The binder, a 113-residue nanobody, covered a helical stretch and neighbouring loops on a PEP-utilising enzyme mobile domain-containing protein from the Patescibacteria group. All structures and binding outcomes described here came from computational prediction, not from measurement.

Target sequence: MQFKGISACPGKASGLVCIINHTDQFAHCTEENIVLLNQVKPNAALAKKVKAILAVHGGVTSHAAIVARENNKPAIVGLSEEILWKIKNGDMVEVDAEKGIVRKID

Starting binder: DVQLQASGGGSVQAGGSLRLSCVASQNITDGNDSGWYRQVPGSQRERVALIYRKKTIYAGSVEGRFTISRDNAKNSIYLQMNNLKPEDSAVYYCRAYIGKSYWGQGTQVTVSS

In silico complex, binder last:
């Protein structure tokens, strides 16, 4: 199962999804995670901690895209809300940010 | 590998102007963001200005006083700083995104009362 978005910062990563709907959930993510942002602006600390950044909506000049590039963190933005229905916290994903592809590992 | 050389810092009285320059060792393109950042000792580095294609973004504290520009033919990014204030004193760093972010070594700006 794959999802397509806009490449914001190239790179590849694999890890467990950590879904963020509110900024108070940043502490839920660890260095083992790929963060999935639901219209929440990341900060530098979160970007440095996680393996990759995924964002629902947004473009190459969005805050998530800028923060990712500043920290050289693989990132995909502009993901459809569909991903929130099909991916849950703790799911394993592979991220190919250059191609803008997120793949759920079953 | 890409190297960035920042220059143009110095000491100036409040109300004065400085122009920072940042030269990259490889091509800078419109399709990648570039910017200027500043840091005072004991604080985190803050974003001052960004440029991406035709779009510019400034920190609220410098808007109307600072202007970022880019000259792709010279692989250079500039920051024109007008009406400088003591709170603008910091080490200024340039960043250029060329497949990844590269950072310059910084140039000191000191604004005296």
């Amino acid at each position: 199962m794959q999802f397509k978005g806009i490449s914001a910062c190239p790179g590849k990563a694999s890890g467990l999804v950590c879904i963020i709907n509110h900024t108070d959930q940043f502490a839920h993510c660890t260095e083992e995670n790929i963060v999935l942002l639901n219209q929440v602006k990341p900060n530098a600390a979160l970007a440095k901690k996680v393996k990759a950044i995924l964002a629902v909506h947004g473009g190459v000049t969005s805050h998530a895209a800028i923060v990712a590039r500043e920290n050289n963190k693989p990132a995909i933005v502009g993901l459809s809300e569909e991903i929130l229905w099909k991916i849950k916290n703790g799911d394993m994903v592979e991220v190919d940010a250059e191609k803008g592809i997120v793949r759920k590992i079953d | 590998d890409v190297q960035l050389q920042a220059s143009g810092g110095g000491s100036v009285q409040a109300g004065g102007s400085l122009r920072l320059s940042c030269v990259a060792s490889q091509n800078i393109t419109d399709g990648n963001d570039s910017g200027w950042y500043r840091q005072v000792p004991g604080s985190q580095r803050e974003r001052v200005a960004l440029i991406y294609r035709k779009k510019t973004i400034y920190a609220g504290s410098v808007e109307g006083r600072f202007t970022i520009s880019r000259d792709n033919a010279k692989n250079s990014i500039y920051l024109q700083m007008n009406n400088l204030k003591p709170e603008d004193s910091a080490v200024y760093y340039c960043r250029a995104y060329i497949g990844k972010s590269y950072w310059g070594q910084g140039t000191q700006v000191t604004v005296s009362s």

Numbering ran sequentially along each chain, not by an antibody scheme. The target's helix presented Ile66, Arg69 and Glu70, with Val60, Thr61 and Asn72 in flanking loops and Cys9 and Pro10 nearby. Every swap was made in the binder, on the best design so far, called the reference.

The first mutant combined Tyr97→Phe and Ser101→Phe in CDR3, and was predicted to leave the binder less able to bind the target. Tyr97 had rested against the target's Cys9 and Arg69, while Ser101 had hydrogen-bonded to the backbone of Arg69 and, through its own backbone, to Asn72. The mutant could not be placed reliably. Trading serine's hydroxyl for a bulky ring was a plausible cause, but the swaps were not separated.

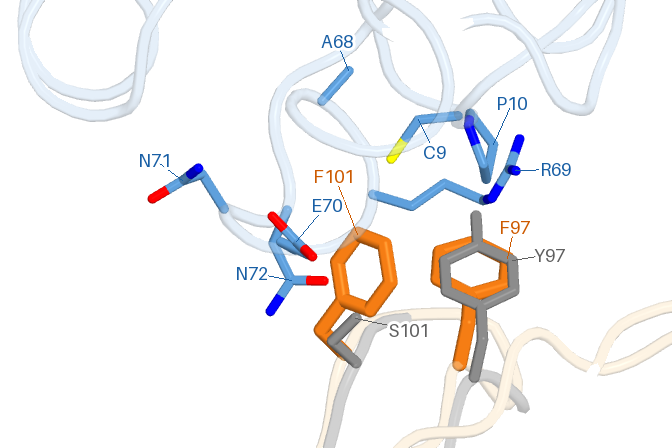
Tyr97→Phe and Ser101→Phe on the earlier pose near the target's Cys9, Arg69 and Asn72, with old side chains in gray, new ones in orange and target residues in blue. Dashes in these pictures mark polar contacts in a single prediction; the text counts only contacts that most of the models share.

With Lys100→Arg, also in CDR3, the binder's predicted engagement with the target intensified. Both side chains lay against the target's Asn72, so no new partner explained the gain. Arginine keeps the positive charge, and its broad, flat tip may have fitted the asparagine better. This mutant became the reference.

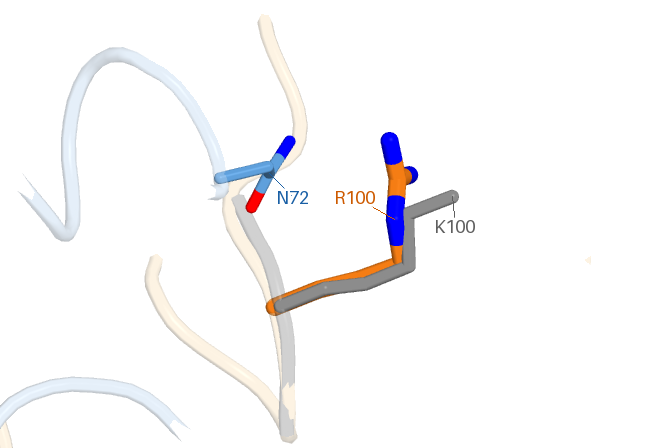
Lys100→Arg beside the target's Asn72.

The CDR3 pair Arg95→Ile and Tyr97→Arg was computed to be strongly affinity-reducing. Arg95 had leaned on the target's Glu70, and Tyr97 on Cys9 and Arg69, but no dependable complex emerged after the swaps. One removed a positive charge beside a glutamate and the other put one beside an arginine, so either could have been unfavourable.

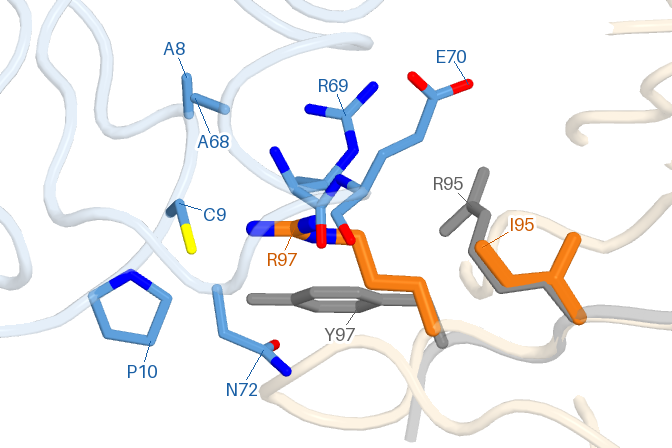
Arg95→Ile and Tyr97→Arg on the earlier pose, near the target's Cys9, Arg69 and Glu70.

When Ile57→Leu in CDR2 and Arg95→Asn were made, the binder was expected to bind far worse. Ile57 had only grazed the target's Ile66, and leucine was a conservative replacement. Suspicion therefore fell more on the short, neutral asparagine facing Glu70, although the mutant's position was too uncertain to confirm this.

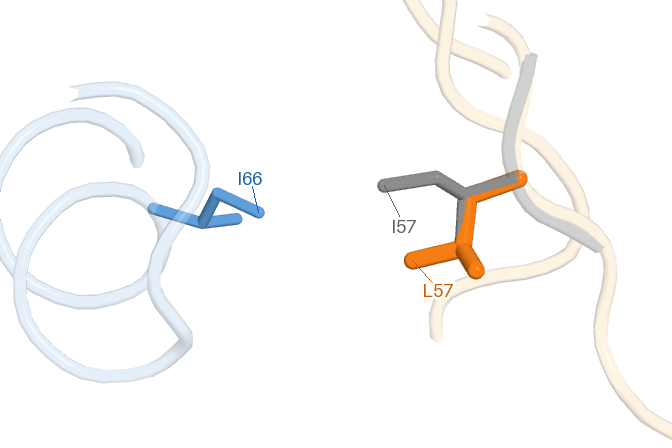
Ile57→Leu on the earlier pose, next to the target's Ile66.

Arg100→Ser on its own lowered predicted affinity sharply. The long side chain that had covered the target's Asn72 gave way to a very short one, and the model no longer settled on a binding mode. Reach, positive charge or both appeared useful here. The reference kept Arg100.

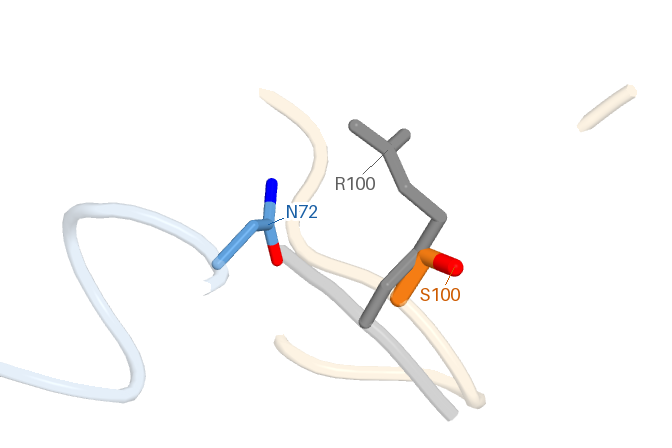
Arg100→Ser on the earlier pose, with the target's Asn72.

The mutant carrying Tyr52→Pro in CDR2 and Tyr97→Leu behaved in the model as a severely compromised binder. Tyr52 had lain across the target's Val60 and Thr61, and Tyr97 against Cys9 and Arg69. Both flat rings were lost, and proline may also have distorted the CDR2 backbone. No credible placement remained to show which mattered more.

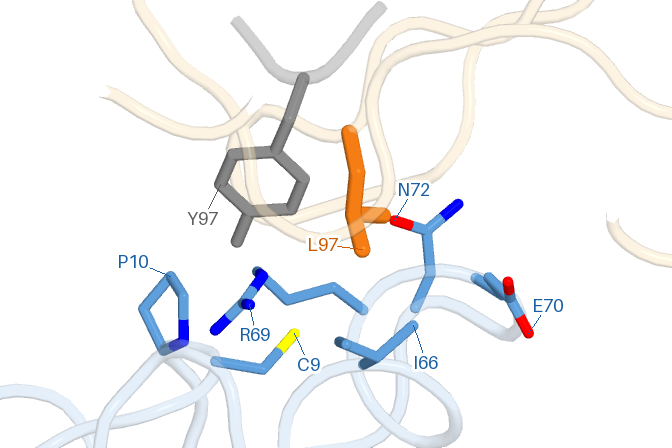
Tyr97→Leu on the earlier pose, among the target's Cys9, Pro10 and Arg69.

Leu50→Asn in CDR2, together with Arg95→His, was predicted to leave the binder much less able to bind. Leu50 had made a hydrophobic contact with the target's Ile66, for which a polar amide is a poor substitute. Histidine, shorter than arginine and mostly uncharged, probably offered Glu70 less as well. The new contacts could not be read with confidence.

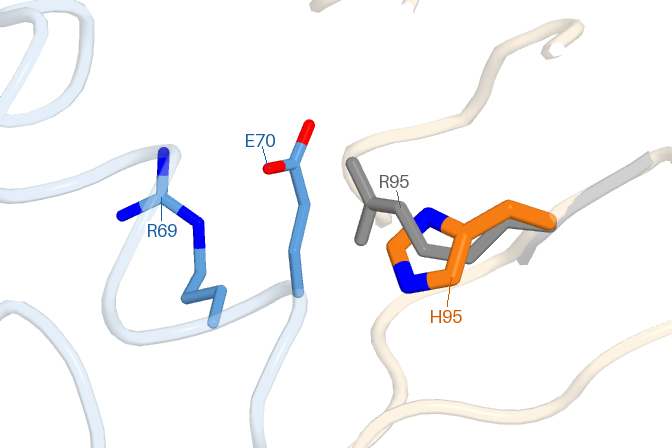
Arg95→His on the earlier pose, facing the target's Arg69 and Glu70.

With Tyr52→Trp and Arg95→His, modelled engagement faded markedly. The binder lost its defined seat, where Tyr52 had met the target's Val60 and Thr61 and Arg95 had met Glu70. Every mutant so far lacking Arg95 had fared badly, but each carried a second swap, so the case for arginine was circumstantial.

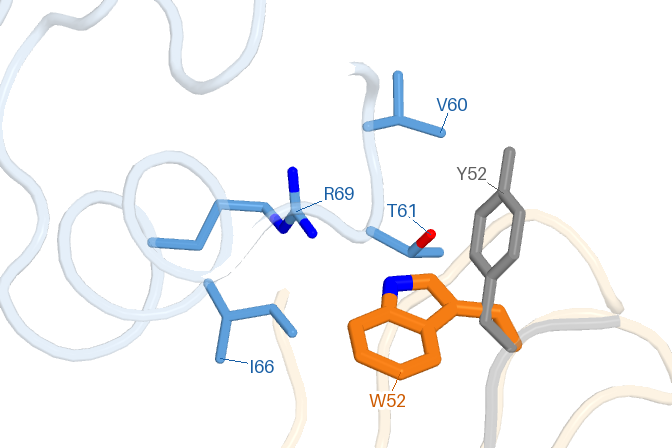
Tyr52→Trp on the earlier pose, near the target's Val60, Thr61, Ile66 and Arg69.

Pairing Tyr52→Trp with Ser101→Glu was predicted to be strongly affinity-reducing. Tryptophan may have been too large for the spot against the target's Val60 and Thr61. Glutamate, meanwhile, could not donate serine's hydrogen bond to the Arg69 backbone and brought negative charge near Glu70. Without a trustworthy structure, both explanations stayed open.

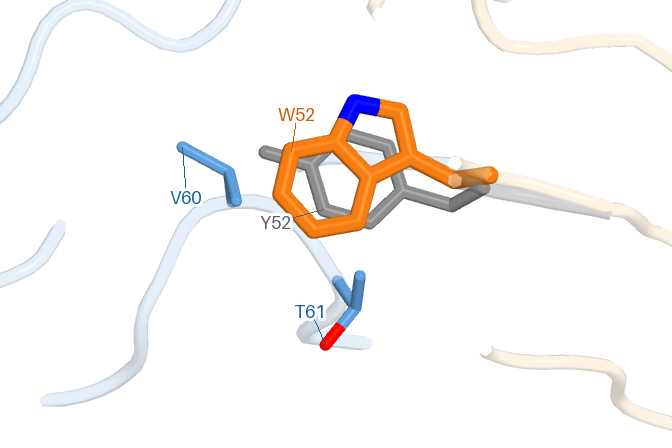
Tyr52→Trp on the earlier pose, against the target's Val60 and Thr61.

When Tyr52→Ile was made alone, the binder was expected to bind much worse. Its placement became unreliable once the ring over the target's Val60 and Thr61 was gone. Hydrophobicity by itself seemed insufficient, perhaps because a branched side chain could not reproduce the ring's reach and flat face.

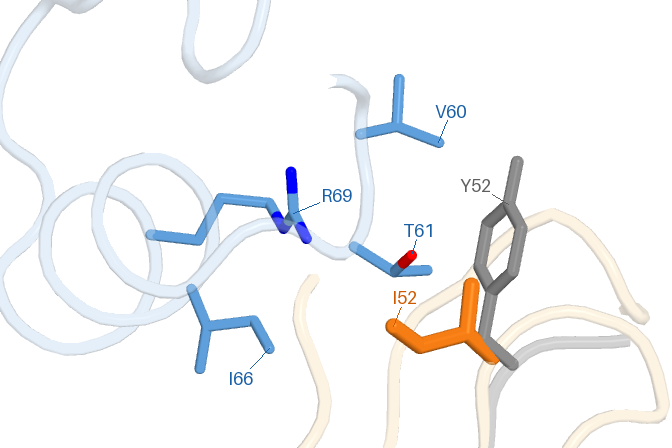
Tyr52→Ile on the earlier pose, with the target's Val60, Thr61, Ile66 and Arg69.

Tyr52→Phe and Tyr97→Trp together raised predicted affinity substantially. Phe52 kept the contacts with the target's Val60 and Thr61, suggesting that the ring mattered there and the hydroxyl was dispensable. Trp97 stayed against Arg69 and now met Pro10 in place of Cys9. A broad indole is well suited to lying against both arginine and proline, though the gain could not be assigned to either swap alone. Both entered the reference.

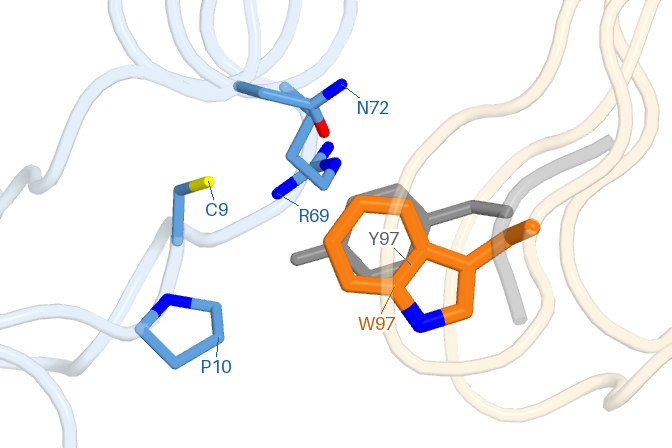
Tyr97→Trp beside the target's Cys9, Pro10, Arg69 and Asn72.

The mutant with Asp33→Phe in CDR1 and Gly99→Asn in CDR3 behaved as a much poorer binder in the prediction. Asp33 had formed a salt bridge with the target's Arg69, whereas Gly99 had only brushed Pro10. No convincing complex was found. Losing the charge pair was the more obvious explanation, but replacing glycine could also have strained the loop.

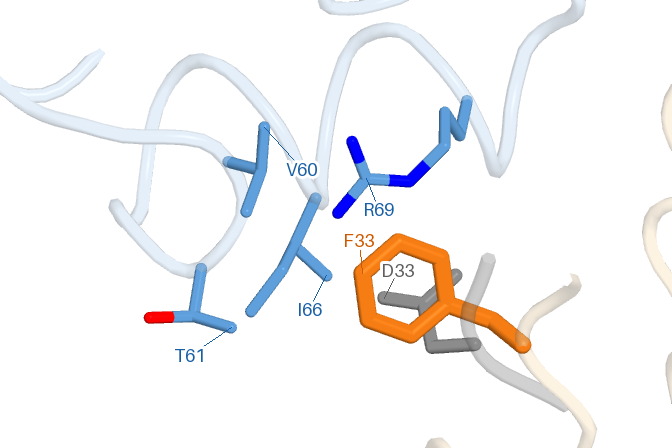
Asp33→Phe on the earlier pose, near the target's Val60, Thr61, Ile66 and Arg69.

Asp33→Val alone was predicted to leave the binder far less able to bind. Valine is close to aspartate in size but cannot pair with the target's Arg69, and the binder's position became ill defined. This single swap pointed to the salt bridge as an anchor.

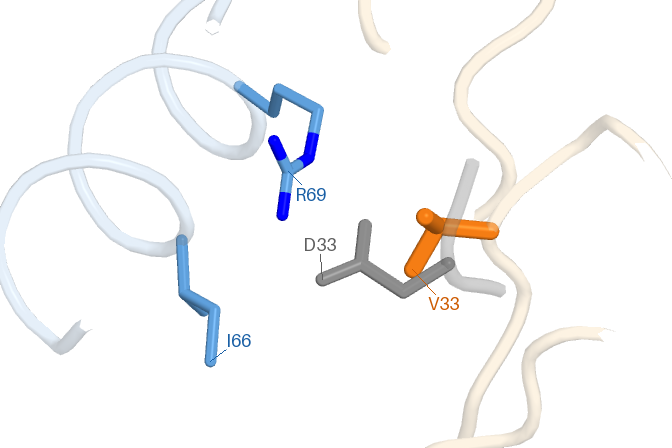
Asp33→Val on the earlier pose, next to the target's Ile66 and Arg69.

With Asp33→Asn and Leu50→Ile, computed engagement fell steeply. Asparagine kept the shape of the residue paired with the target's Arg69 but not its charge, and isoleucine shifted the branch point of the side chain touching Ile66. Mild as both swaps looked, the complex was left unresolved. That fitted a need for negative charge at position 33, without clearing isoleucine.

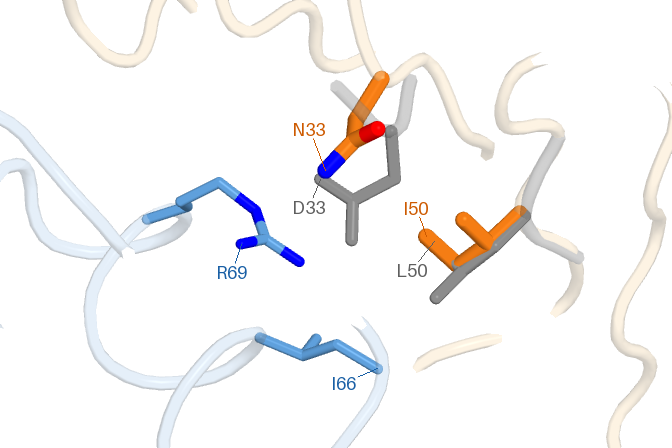
Asp33→Asn and Leu50→Ile on the earlier pose, with the target's Ile66 and Arg69.

Lys55→Glu in CDR2, combined with Arg100→Ser, was modelled as affinity-reducing. Lys55, hydrogen-bonded to the target's Thr61 in the starting design, only skimmed it by now, and Glu55 found no lasting partner. Ser100 hydrogen-bonded to Asn72 where arginine had rested against it, yet the pair still trailed the reference. The binder did keep a defined pose, unlike with Arg100→Ser earlier, possibly because Phe52 and Trp97 now supported it.

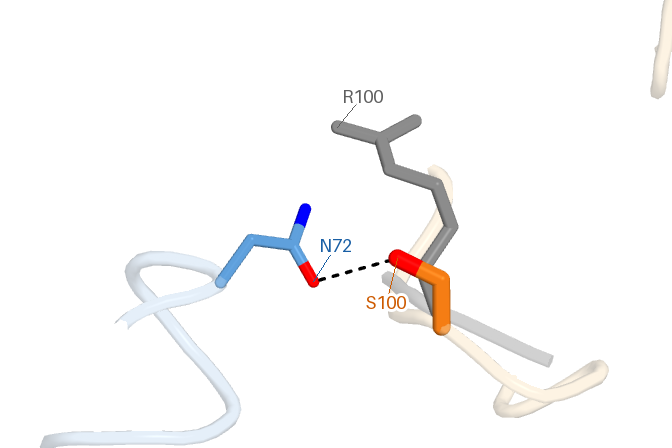
Arg100→Ser alongside the target's Asn72.

When Trp97→Tyr and Arg100→Asp were made, the binder was expected to bind far worse. The ring against the target's Pro10 and Arg69 shrank, the residue at Asn72 became short and negative, and no reliable arrangement was found. Tyrosine had been tolerated in earlier references, which cast some suspicion on the aspartate, though both swaps may have contributed.

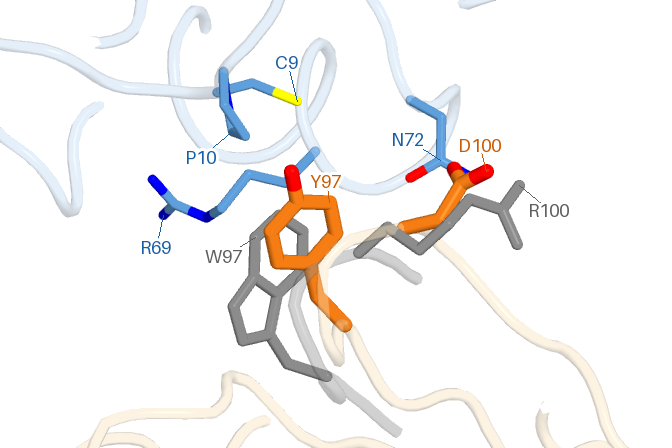
Trp97→Tyr and Arg100→Asp on the earlier pose, near the target's Cys9, Pro10, Arg69 and Asn72.

Asn32→Gly in CDR1 and Lys55→Ala together raised predicted affinity. Asn32 had pressed against the target's Arg69, which glycine only just reached, and Ala55 gave up the faint contact with Thr61. Elsewhere, Trp97 gained a contact with Cys9. The lost contacts did not explain the improvement, but trimming these side chains may have let the binder settle more snugly. Both swaps were carried into the reference.

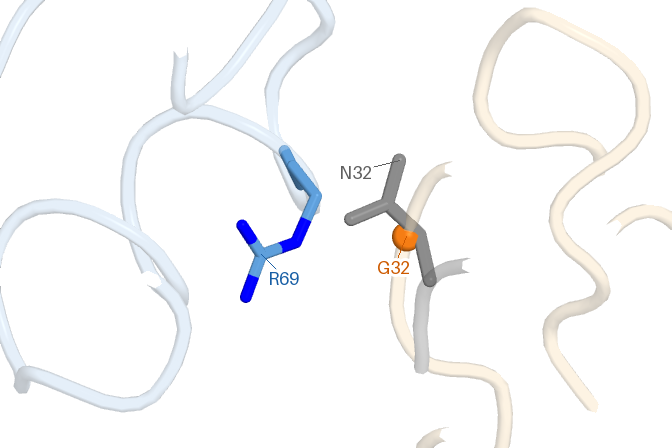
Asn32→Gly next to the target's Arg69.

The Asp33→Arg mutant behaved in the model as a badly compromised binder. It replaced the salt bridge to the target's Arg69 with a meeting of like charges, and no firm placement resulted. Repulsion may have added to the damage, but neutral replacements had also fared badly, so the missing carboxylate was the common thread.

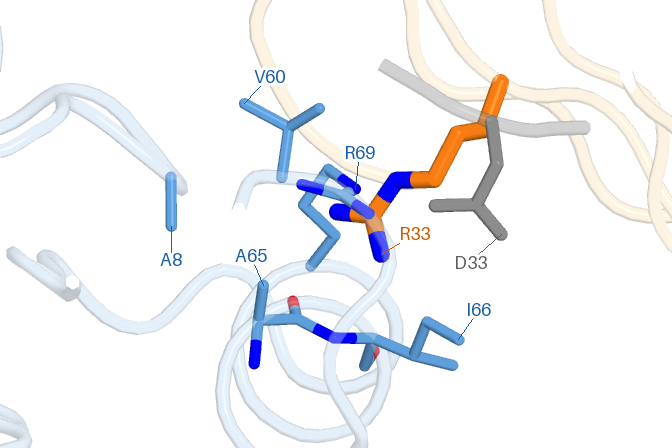
Asp33→Arg on the earlier pose, among the target's Val60, Ala65, Ile66 and Arg69.

Leu50→Arg was predicted to leave the binder much less able to bind. A long, charged side chain replaced the leucine against the target's Ile66, and the model could not position the binder with any certainty. Taken with the paired asparagine and isoleucine swaps, this suggested that the site favoured leucine's nonpolar character and perhaps its particular shape.

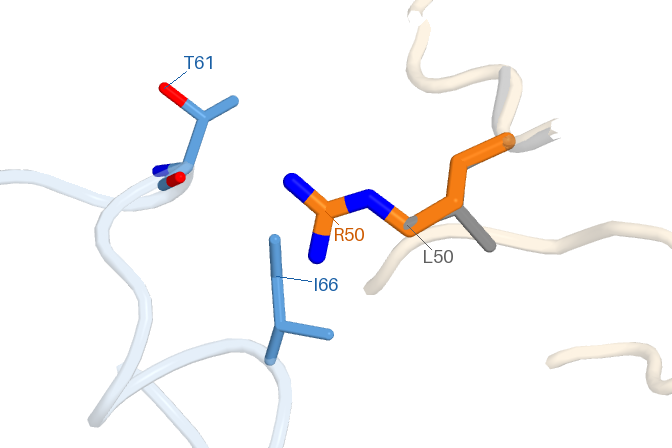
Leu50→Arg on the earlier pose, beside the target's Thr61 and Ile66.

The best design overall was the reference carrying Asn32→Gly, Tyr52→Phe, Lys55→Ala, Tyr97→Trp and Lys100→Arg. It was predicted to bind far better than the start, with a confidently modelled interface.

Final binder: DVQLQASGGGSVQAGGSLRLSCVASQNITDGGDSGWYRQVPGSQRERVALIFRKATIYAGSVEGRFTISRDNAKNSIYLQMNNLKPEDSAVYYCRAWIGRSYWGQGTQVTVSS

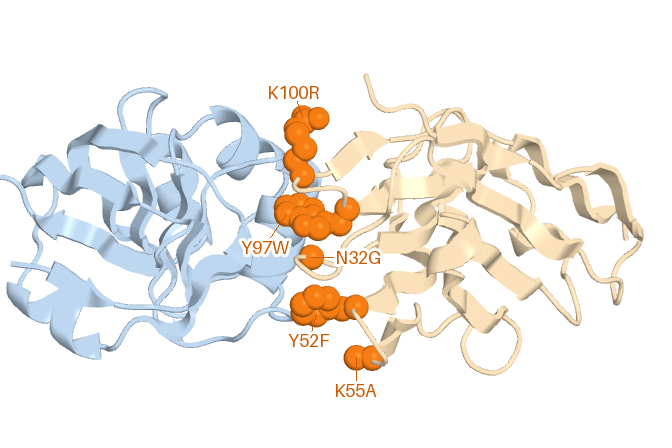
The whole final complex, with the target in pale blue, the binder in pale orange and the side chains that differ from the start as orange spheres.

The predictions favoured a binder that answered both charges on the target's helix. The target's Arg69 called for aspartate at binder position 33, where neutral and positive replacements all fared badly. The target's Glu70 was held by a salt bridge from Arg47, a hydrogen bond from Tyr37, and contacts from Arg95 and Trp103. Of those binder residues only Arg95 was varied, always alongside another swap and always with a large predicted loss.

Around those charges, the favoured side chains were leucine at 50 against the target's Ile66, a single aromatic ring at 52 over Val60 and Thr61, and tryptophan at 97 across Cys9, Pro10 and Arg69. The gain with Phe52 and Trp97 was seen only as a pair. Arginine at 100 suited the target's Asn72, and a small serine at 101 supplied hydrogen bonds to Asn72 and the Arg69 backbone. Positions 32 and 55 did well when trimmed together.

The single swaps argued most directly against removing the negative charge at 33, putting arginine at 50, replacing the ring at 52 with isoleucine, and shortening 100 to serine. On the weaker evidence of paired swaps, the predictions also disfavoured losing Arg95, placing tryptophan or proline at 52, giving up the ring at 97, and putting a bulky or acidic residue at 101.